# Designing a nanobody against a *Cronobacter* DUF2750 protein

The target was a DUF2750 domain-containing protein from *Cronobacter dublinensis*.

Target sequence: MNISNQEIDVMFKKNAKERYIYFVKKIADWECVWALGDDSGYITTEDDDGKLSLPLWPAKEYAQKCAINEWKNLAVKEISLDELLDDFLPTLIEDDVDVVAF

Starting nanobody, numbered sequentially along the chain: EVQLVESGGGLVQAGGSLRLFCAASGFTVGSSSMAWLRQAPGKRREWVALINRGGNTKYADSVKDRFTISRDNAKNTVSLQMNSLKPEDTAIYFCARGTRRFYSLWGQGTQVTVSS

Here is the predicted structure of the unmutated complex.
Amino acid sequence: MNISNQEIDVMFKKNAKERYIYFVKKIADWECVWALGDDSGYITTEDDDGKLSLPLWPAKEYAQKCAINEWKNLAVKEISLDELLDDFLPTLIEDDVDVVAF
Amino acid sequence: EVQLVESGGGLVQAGGSLRLFCAASGFTVGSSSMAWLRQAPGKRREWVALINRGGNTKYADSVKDRFTISRDNAKNTVSLQMNSLKPEDTAIYFCARGTRRFYSLWGQGTQVTVSS
Repeated sequence: MNISNQEIDVMFKKNAKERYIYFVKKIADWECVWALGDDSGYITTEDDDGKLSLPLWPAKEYAQKCAINEWKNLAVKEISLDELLDDFLPTLIEDDVDVVAF
Repeated sequence: EVQLVESGGGLVQAGGSLRLFCAASGFTVGSSSMAWLRQAPGKRREWVALINRGGNTKYADSVKDRFTISRDNAKNTVSLQMNSLKPEDTAIYFCARGTRRFYSLWGQGTQVTVSS
């Protein structure tokens, strides 16, 4: 299933609550999420307090649009919903890493 | 610019000790989760040690009780004390901002070679 460039552009302009609602609906429908990373793991962002957040995208096309600048050489990685719930979330909780949609 | 620079690597005899240092610029290590990883030739990069934002530490089973991660907020550095070194500890050691498999910043690495 491909996402149009117009939908991509519109969704990136939405506020955080609207992106979160879209994210939850899409991952329930498609049963996967997308991240950026390499052989060592997954890229995260950090806030002003040093708290790490793992960006997740609801479709490959969204993640690809963010693979720019310092992230341009990272791979777009699919995470099934089962992997997210059973592997990633427990590890993220243990390591005190937040999740952000988009 | 935000960066990490590792130092202290070198050649050491099995059973010996070595201390690695990681100097951070552009951010404060005391506010961040910091880690050491290593990559042996032909192998995947593996996590070695973690110090979280609260100061709690974790270690990979292969280095537990031999390696100690610590940080020095005054110098804005993270260090890895490596004791009882074995030939299998030979690797490029990387400092990173992050935890186990979730990272935001990498250093360039420093070579550690353990000879028998």

Every structure and outcome described here was a computed prediction, with nothing measured in a laboratory.

## The CDR3 loop

Trial 1 tested Y103N, and predicted affinity was neither gained nor lost. Like tyrosine, asparagine hydrogen-bonded through its backbone to target Y42 and T44. Such bonds need no particular side chain, which probably explained the tolerance. Y103 was retained.

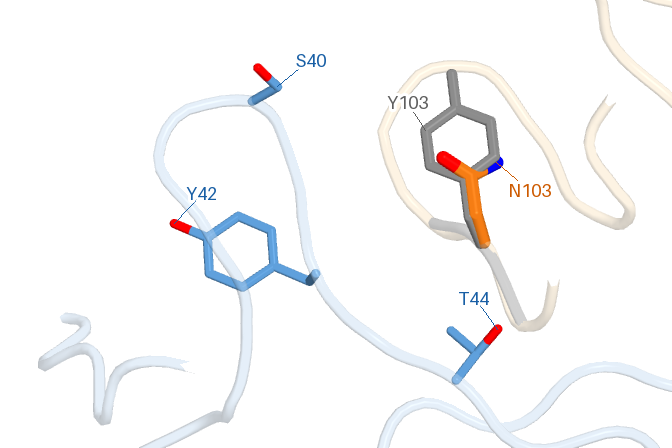
Y103N with target S40, Y42 and T44, showing the old side chain in gray, the new one in orange and target residues in blue. Dashes in these pictures mark polar contacts in a single prediction; the text follows the consensus of the predictions, so the two can differ.

In trial 2, the outcome of R100L was a loss in predicted binding. Arginine had formed salt bridges with target E94 and D95, whereas leucine only grazed target S40. Binder R53 also lost contact with target D49, G50 and K51. A hydrophobic side chain with little to bury itself against may have suited this polar setting poorly, and leucine was rejected.

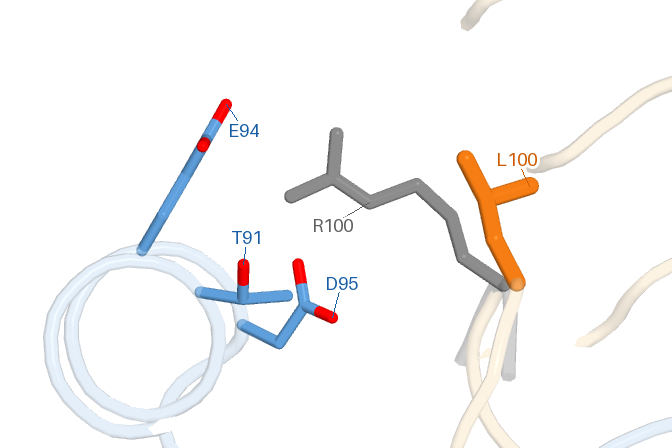
R100L with target T91, E94 and D95.

Once T99R was introduced in trial 3, the modelled interaction weakened sharply. Threonine had rested against target D95 and hydrogen-bonded to it. The variant could not be placed reliably on the target, so crowding by the much longer arginine was only a possible explanation. T99 stayed.

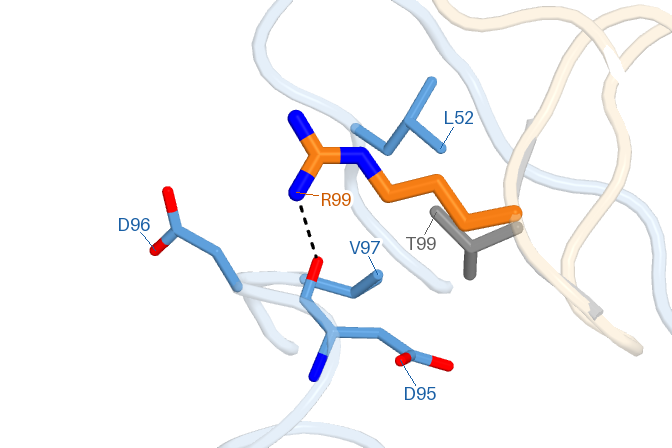
T99R with target L52, D95, D96 and V97.

## CDR1 and CDR2 beside the target's D49 loop

In trial 4, R53Y in CDR2 was harmful to predicted binding. Arginine had hydrogen-bonded to the backbone of target D49 and lain against G50 and K51. Tyrosine removed the like-charge pairing with K51 and found a hydrogen bond to target D96, but this apparently did not repay the lost contacts. R53 was kept.

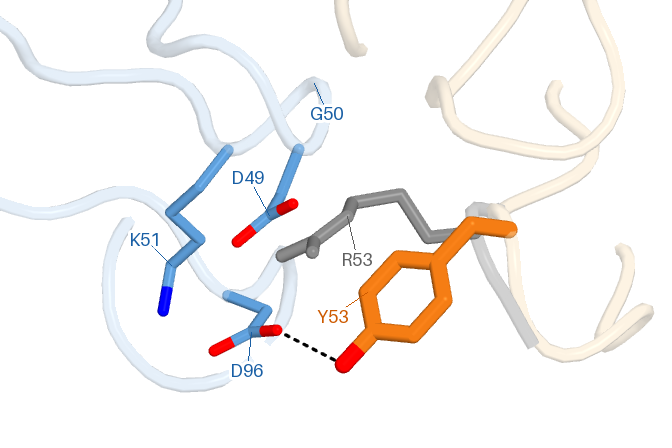
R53Y with target D49, G50, K51 and D96.

In trial 5, the S31R variant's predicted affinity rose above that of the best design so far. Serine in CDR1 had brushed target D49 and G50, and arginine extended this light contact to D48. No firm new bond appeared in this structure, although a positive charge near these aspartates plausibly added electrostatic attraction. S31R was carried forward.

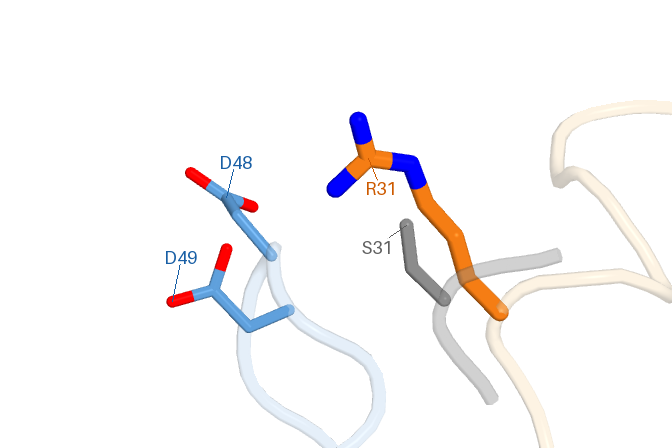
S31R with target D48 and D49.

As a result of S32N in trial 6, computed affinity fell. Serine had hydrogen-bonded to target E46, while asparagine made only glancing contact with E46 and G50. The short hydroxyl side chain probably met the carboxylate at a distance and angle that the amide could not match, and S32 remained.

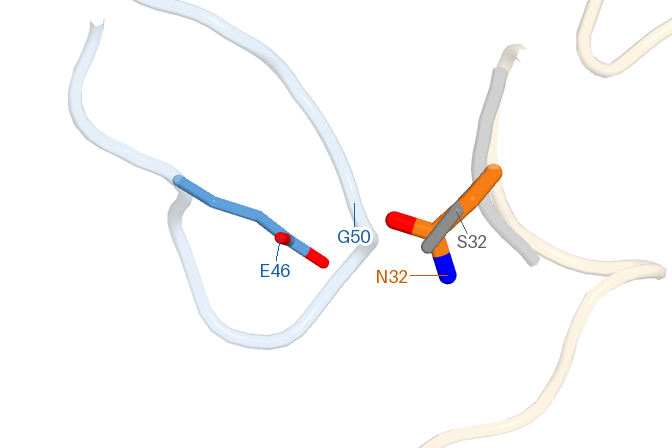
S32N with target E46 and G50.

## CDR3 between the target's helix and strands

In trial 7, the outcome of R100K was an improvement in predicted binding. The contacts did not explain it: lysine gave up the salt bridges to target E94 and D95, merely skimming S40 and D95, and binder F102 lost contact with target V97. The bridges were evidently dispensable, so their loss alone was unlikely to account for the earlier leucine result. R100K joined S31R in the best design so far.

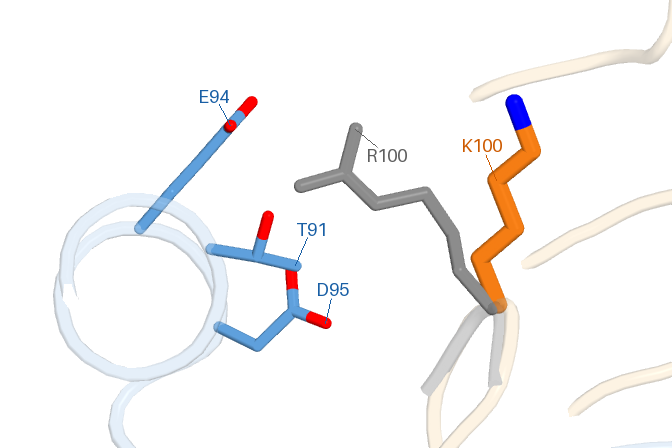
R100K with target T91, E94 and D95.

With K100E introduced in trial 8, the modelled interaction persisted essentially unaltered. Glutamate, like lysine, had only faint contact with target S40 and D95. Tolerance of a charge reversal suggested that the side chain faced mostly solvent, where polarity could matter more than the sign of the charge. K100 was retained.

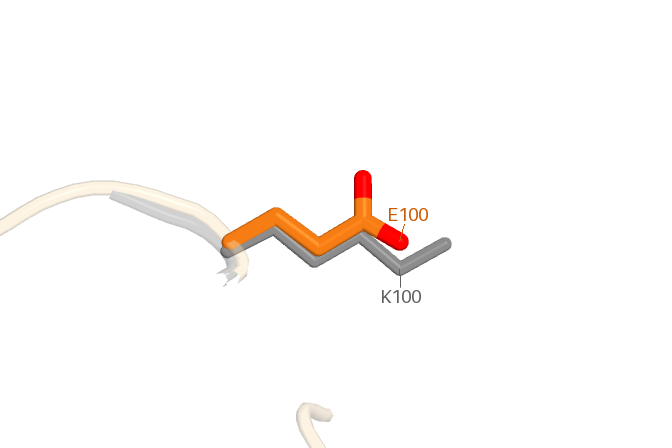
K100E, with no target residue close enough to be drawn.

In trial 9, S104T was detrimental to predicted binding. Serine had sat loosely beside target residues I43 to E46 and L52, whereas threonine pressed against T44 and T45. Closer contact is not always favorable, and the added methyl group may have strained the fit along this strand. S104 stayed.

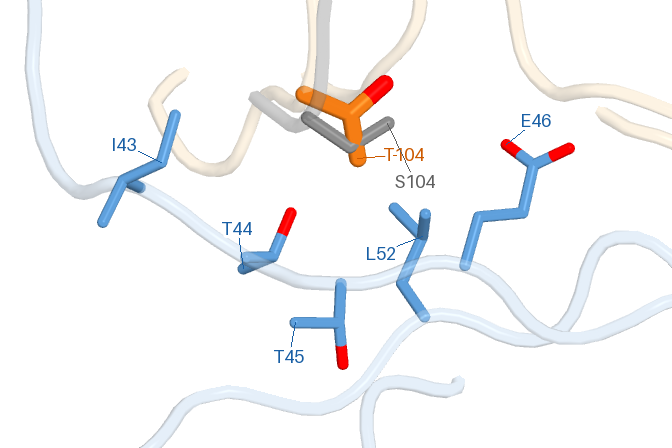
S104T with target I43, T44, T45, E46 and L52.

In trial 10, the G98I variant's expected affinity sank far below that of the best design so far. Glycine had just reached target L52, and the variant yielded no dependable binding arrangement. Isoleucine may have lacked room, or the loop may have needed a backbone shape that glycine adopts more easily. G98 was kept.

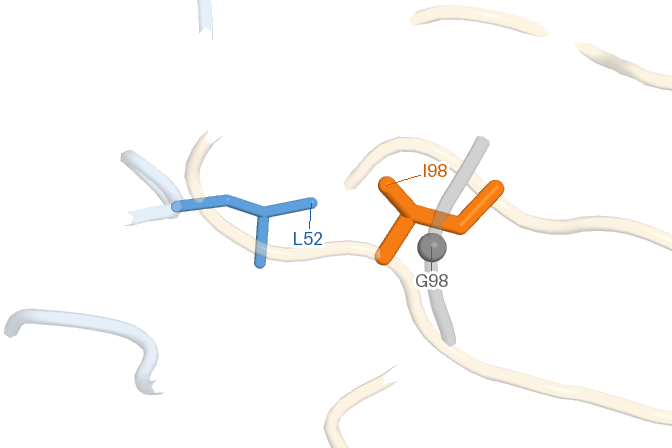
G98I laid onto the earlier design's pose, with target L52.

As a result of Y103H in trial 11, the binder gained predicted affinity. Histidine preserved both tyrosine's contact with target S40 and the backbone hydrogen bonds to Y42 and T44. Binder R45 exchanged its hydrogen bond to S40 for a packing contact. The smaller polar ring may have fitted better, though such similar contacts left the cause uncertain. Y103H was carried forward with S31R and R100K.

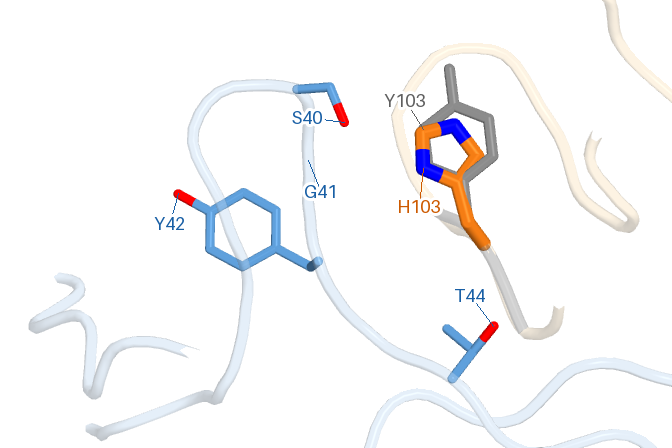
Y103H with target S40, G41, Y42 and T44.

## The CDR2 loop

In trial 12, the outcome of N56S was no appreciable change in predicted binding. Neither residue made a persistent contact with the target, so exchanging one small polar side chain for another presumably left the interface undisturbed. N56 remained.

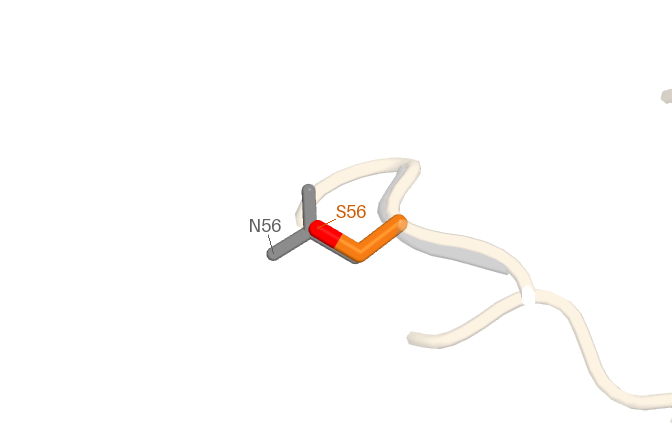
N56S, with no target residue near enough to be shown.

## The base and middle of CDR3

Once R97Y was introduced in trial 13, the modelled interaction weakened greatly. Tyrosine still lay against target E46, but offered a hydrogen bond in place of arginine's salt bridge. Binder S32 also lost its bond to E46, and binder R53 let go of target D49 and G50. New bonds from binder R31, R45 and S104 did not compensate. Lost charge and a bulky ring probably both contributed, and R97 stayed.

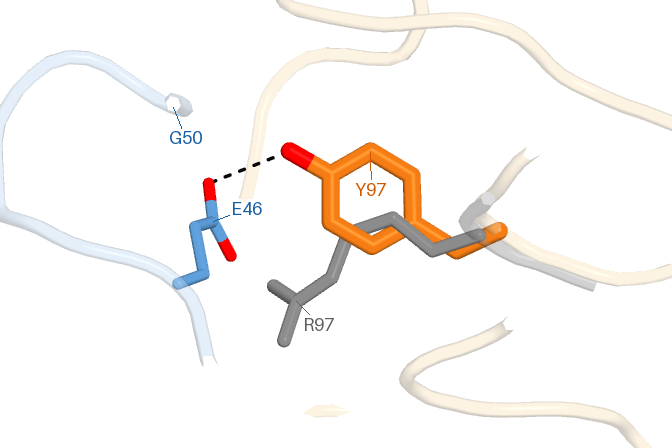
R97Y with target E46 and G50.

In trial 14, R101G was very harmful to predicted binding. Glycine kept the backbone hydrogen bond to target Y42 but lost arginine's salt bridge to D87 and hydrogen bond to T91. Binder F102 also parted from T91, and binder R44 from target D39. Arginine seemed to tie the loop to the target's helix while its backbone held the strand, and glycine may also have loosened the loop. R101 was retained.

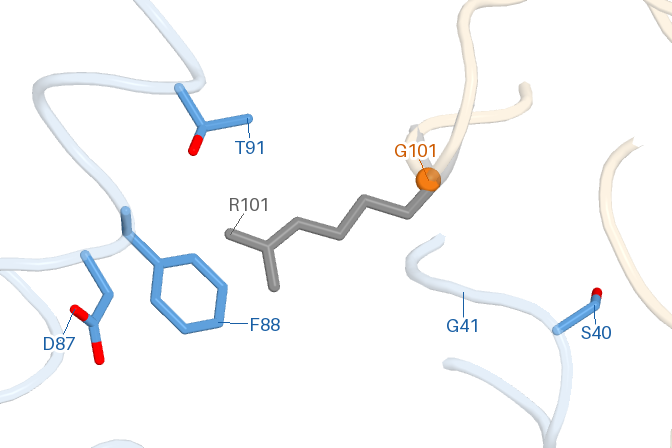
R101G with target S40, G41, D87, F88 and T91.

In trial 15, the H103V variant's computed affinity dropped below that of the best design so far. The backbone bonds to target Y42 and T44 survived, but valine lost the contact with S40, and binder W106 shifted from S40 to target I43. Histidine's flat ring probably fitted this surface better than a short, branched side chain, and H103 was kept.

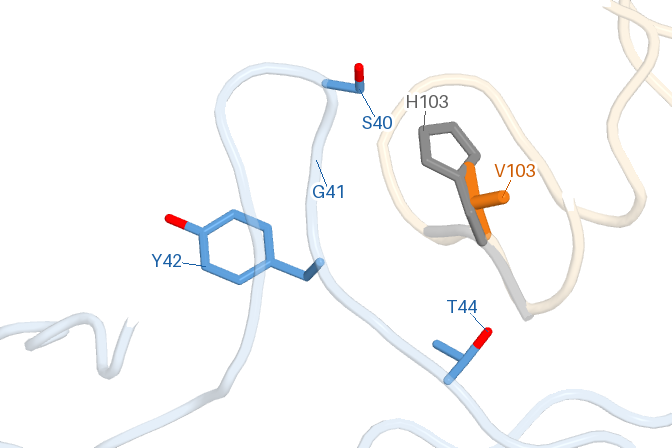
H103V with target S40, G41, Y42 and T44.

As a result of T99N in trial 16, much predicted affinity was lost. Asparagine still lay against target D95 and hydrogen-bonded to it, so the local contacts did not explain the size of the loss. Among other shifts, binder R101 lost its bond to target T91 and binder W106 left target S40. Together with T99R, this suggested that threonine's compact, branched shape helped to position the loop. T99 remained.

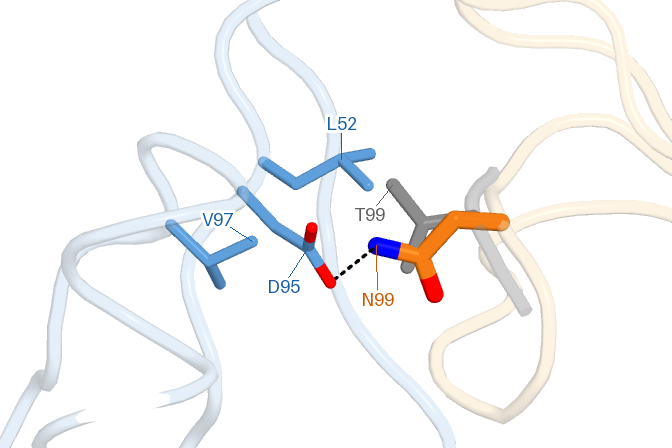
T99N with target L52, D95 and V97.

In trial 17, the outcome of R97P was a loss in predicted binding. Proline abandoned target E46 and only grazed L52, while binder R53 again lost its hold on target D49 and G50. Proline and tyrosine differ greatly in shape but both removed the salt bridge, which supported a role for positive charge here. R97 was retained.

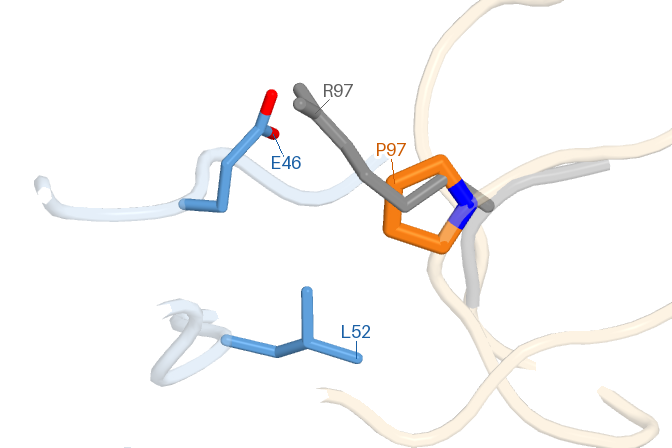
R97P with target E46 and L52.

Once G98Y was introduced in trial 18, the modelled interaction weakened severely. Glycine had made only slight contact with target L52, and the tyrosine variant could not be positioned with confidence. As with isoleucine, a lack of space or of backbone freedom was a plausible cause. G98 stayed.

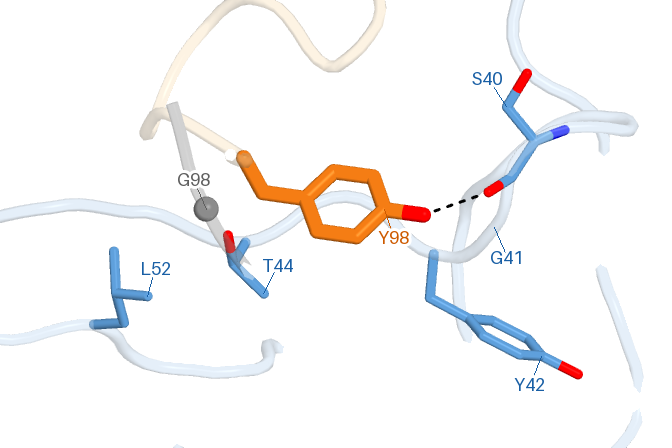
G98Y laid onto the earlier design's pose, with target S40, G41, Y42, T44 and L52.

## The whole interface

The best design overall carried S31R, R100K and Y103H. It was predicted to bind far better than the starting nanobody, with moderate confidence in the modelled interface.

Final sequence: EVQLVESGGGLVQAGGSLRLFCAASGFTVGRSSMAWLRQAPGKRREWVALINRGGNTKYADSVKDRFTISRDNAKNTVSLQMNSLKPEDTAIYFCARGTKRFHSLWGQGTQVTVSS

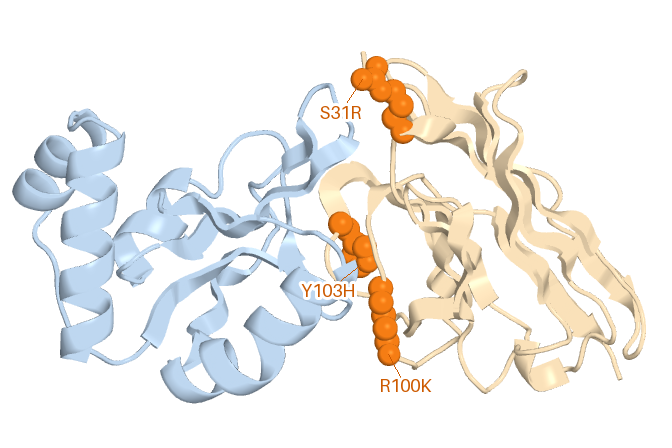
The final complex, with the target in pale blue, the binder in pale orange and the side chains that differ from the start as orange spheres.

The predictions favored a binder whose CDR3 joined the target's strand to its helix. The backbones of binder R101 and H103 paired with the target stretch from Y42 to T44, while the R101 side chain reached target D87 and T91. Between them, binder F102 nestled among target Y42, T44, L54, F88, T91, L92 and V97. It appeared to be the hydrophobic anchor, although no replacement tested it.

Around this core, the predictions favored arginine at binder positions 31, 53 and 97, which in the final model formed salt bridges with target D49, D96 and E46, respectively. Small residues were preferred nearby: binder S32 bonding to target E46, binder T99 against target D95, glycine at position 98 and serine at 104. Histidine did best of the residues tried at 103, and position 100 accepted lysine or glutamate about equally.

The replacements to avoid, by these predictions, were above all bulk at binder position 98, longer side chains at 99 and removal of arginine from 97 or 101. Tyrosine at 53, leucine at 100, valine at 103 and even modest enlargement of S32 or S104 were also disfavored.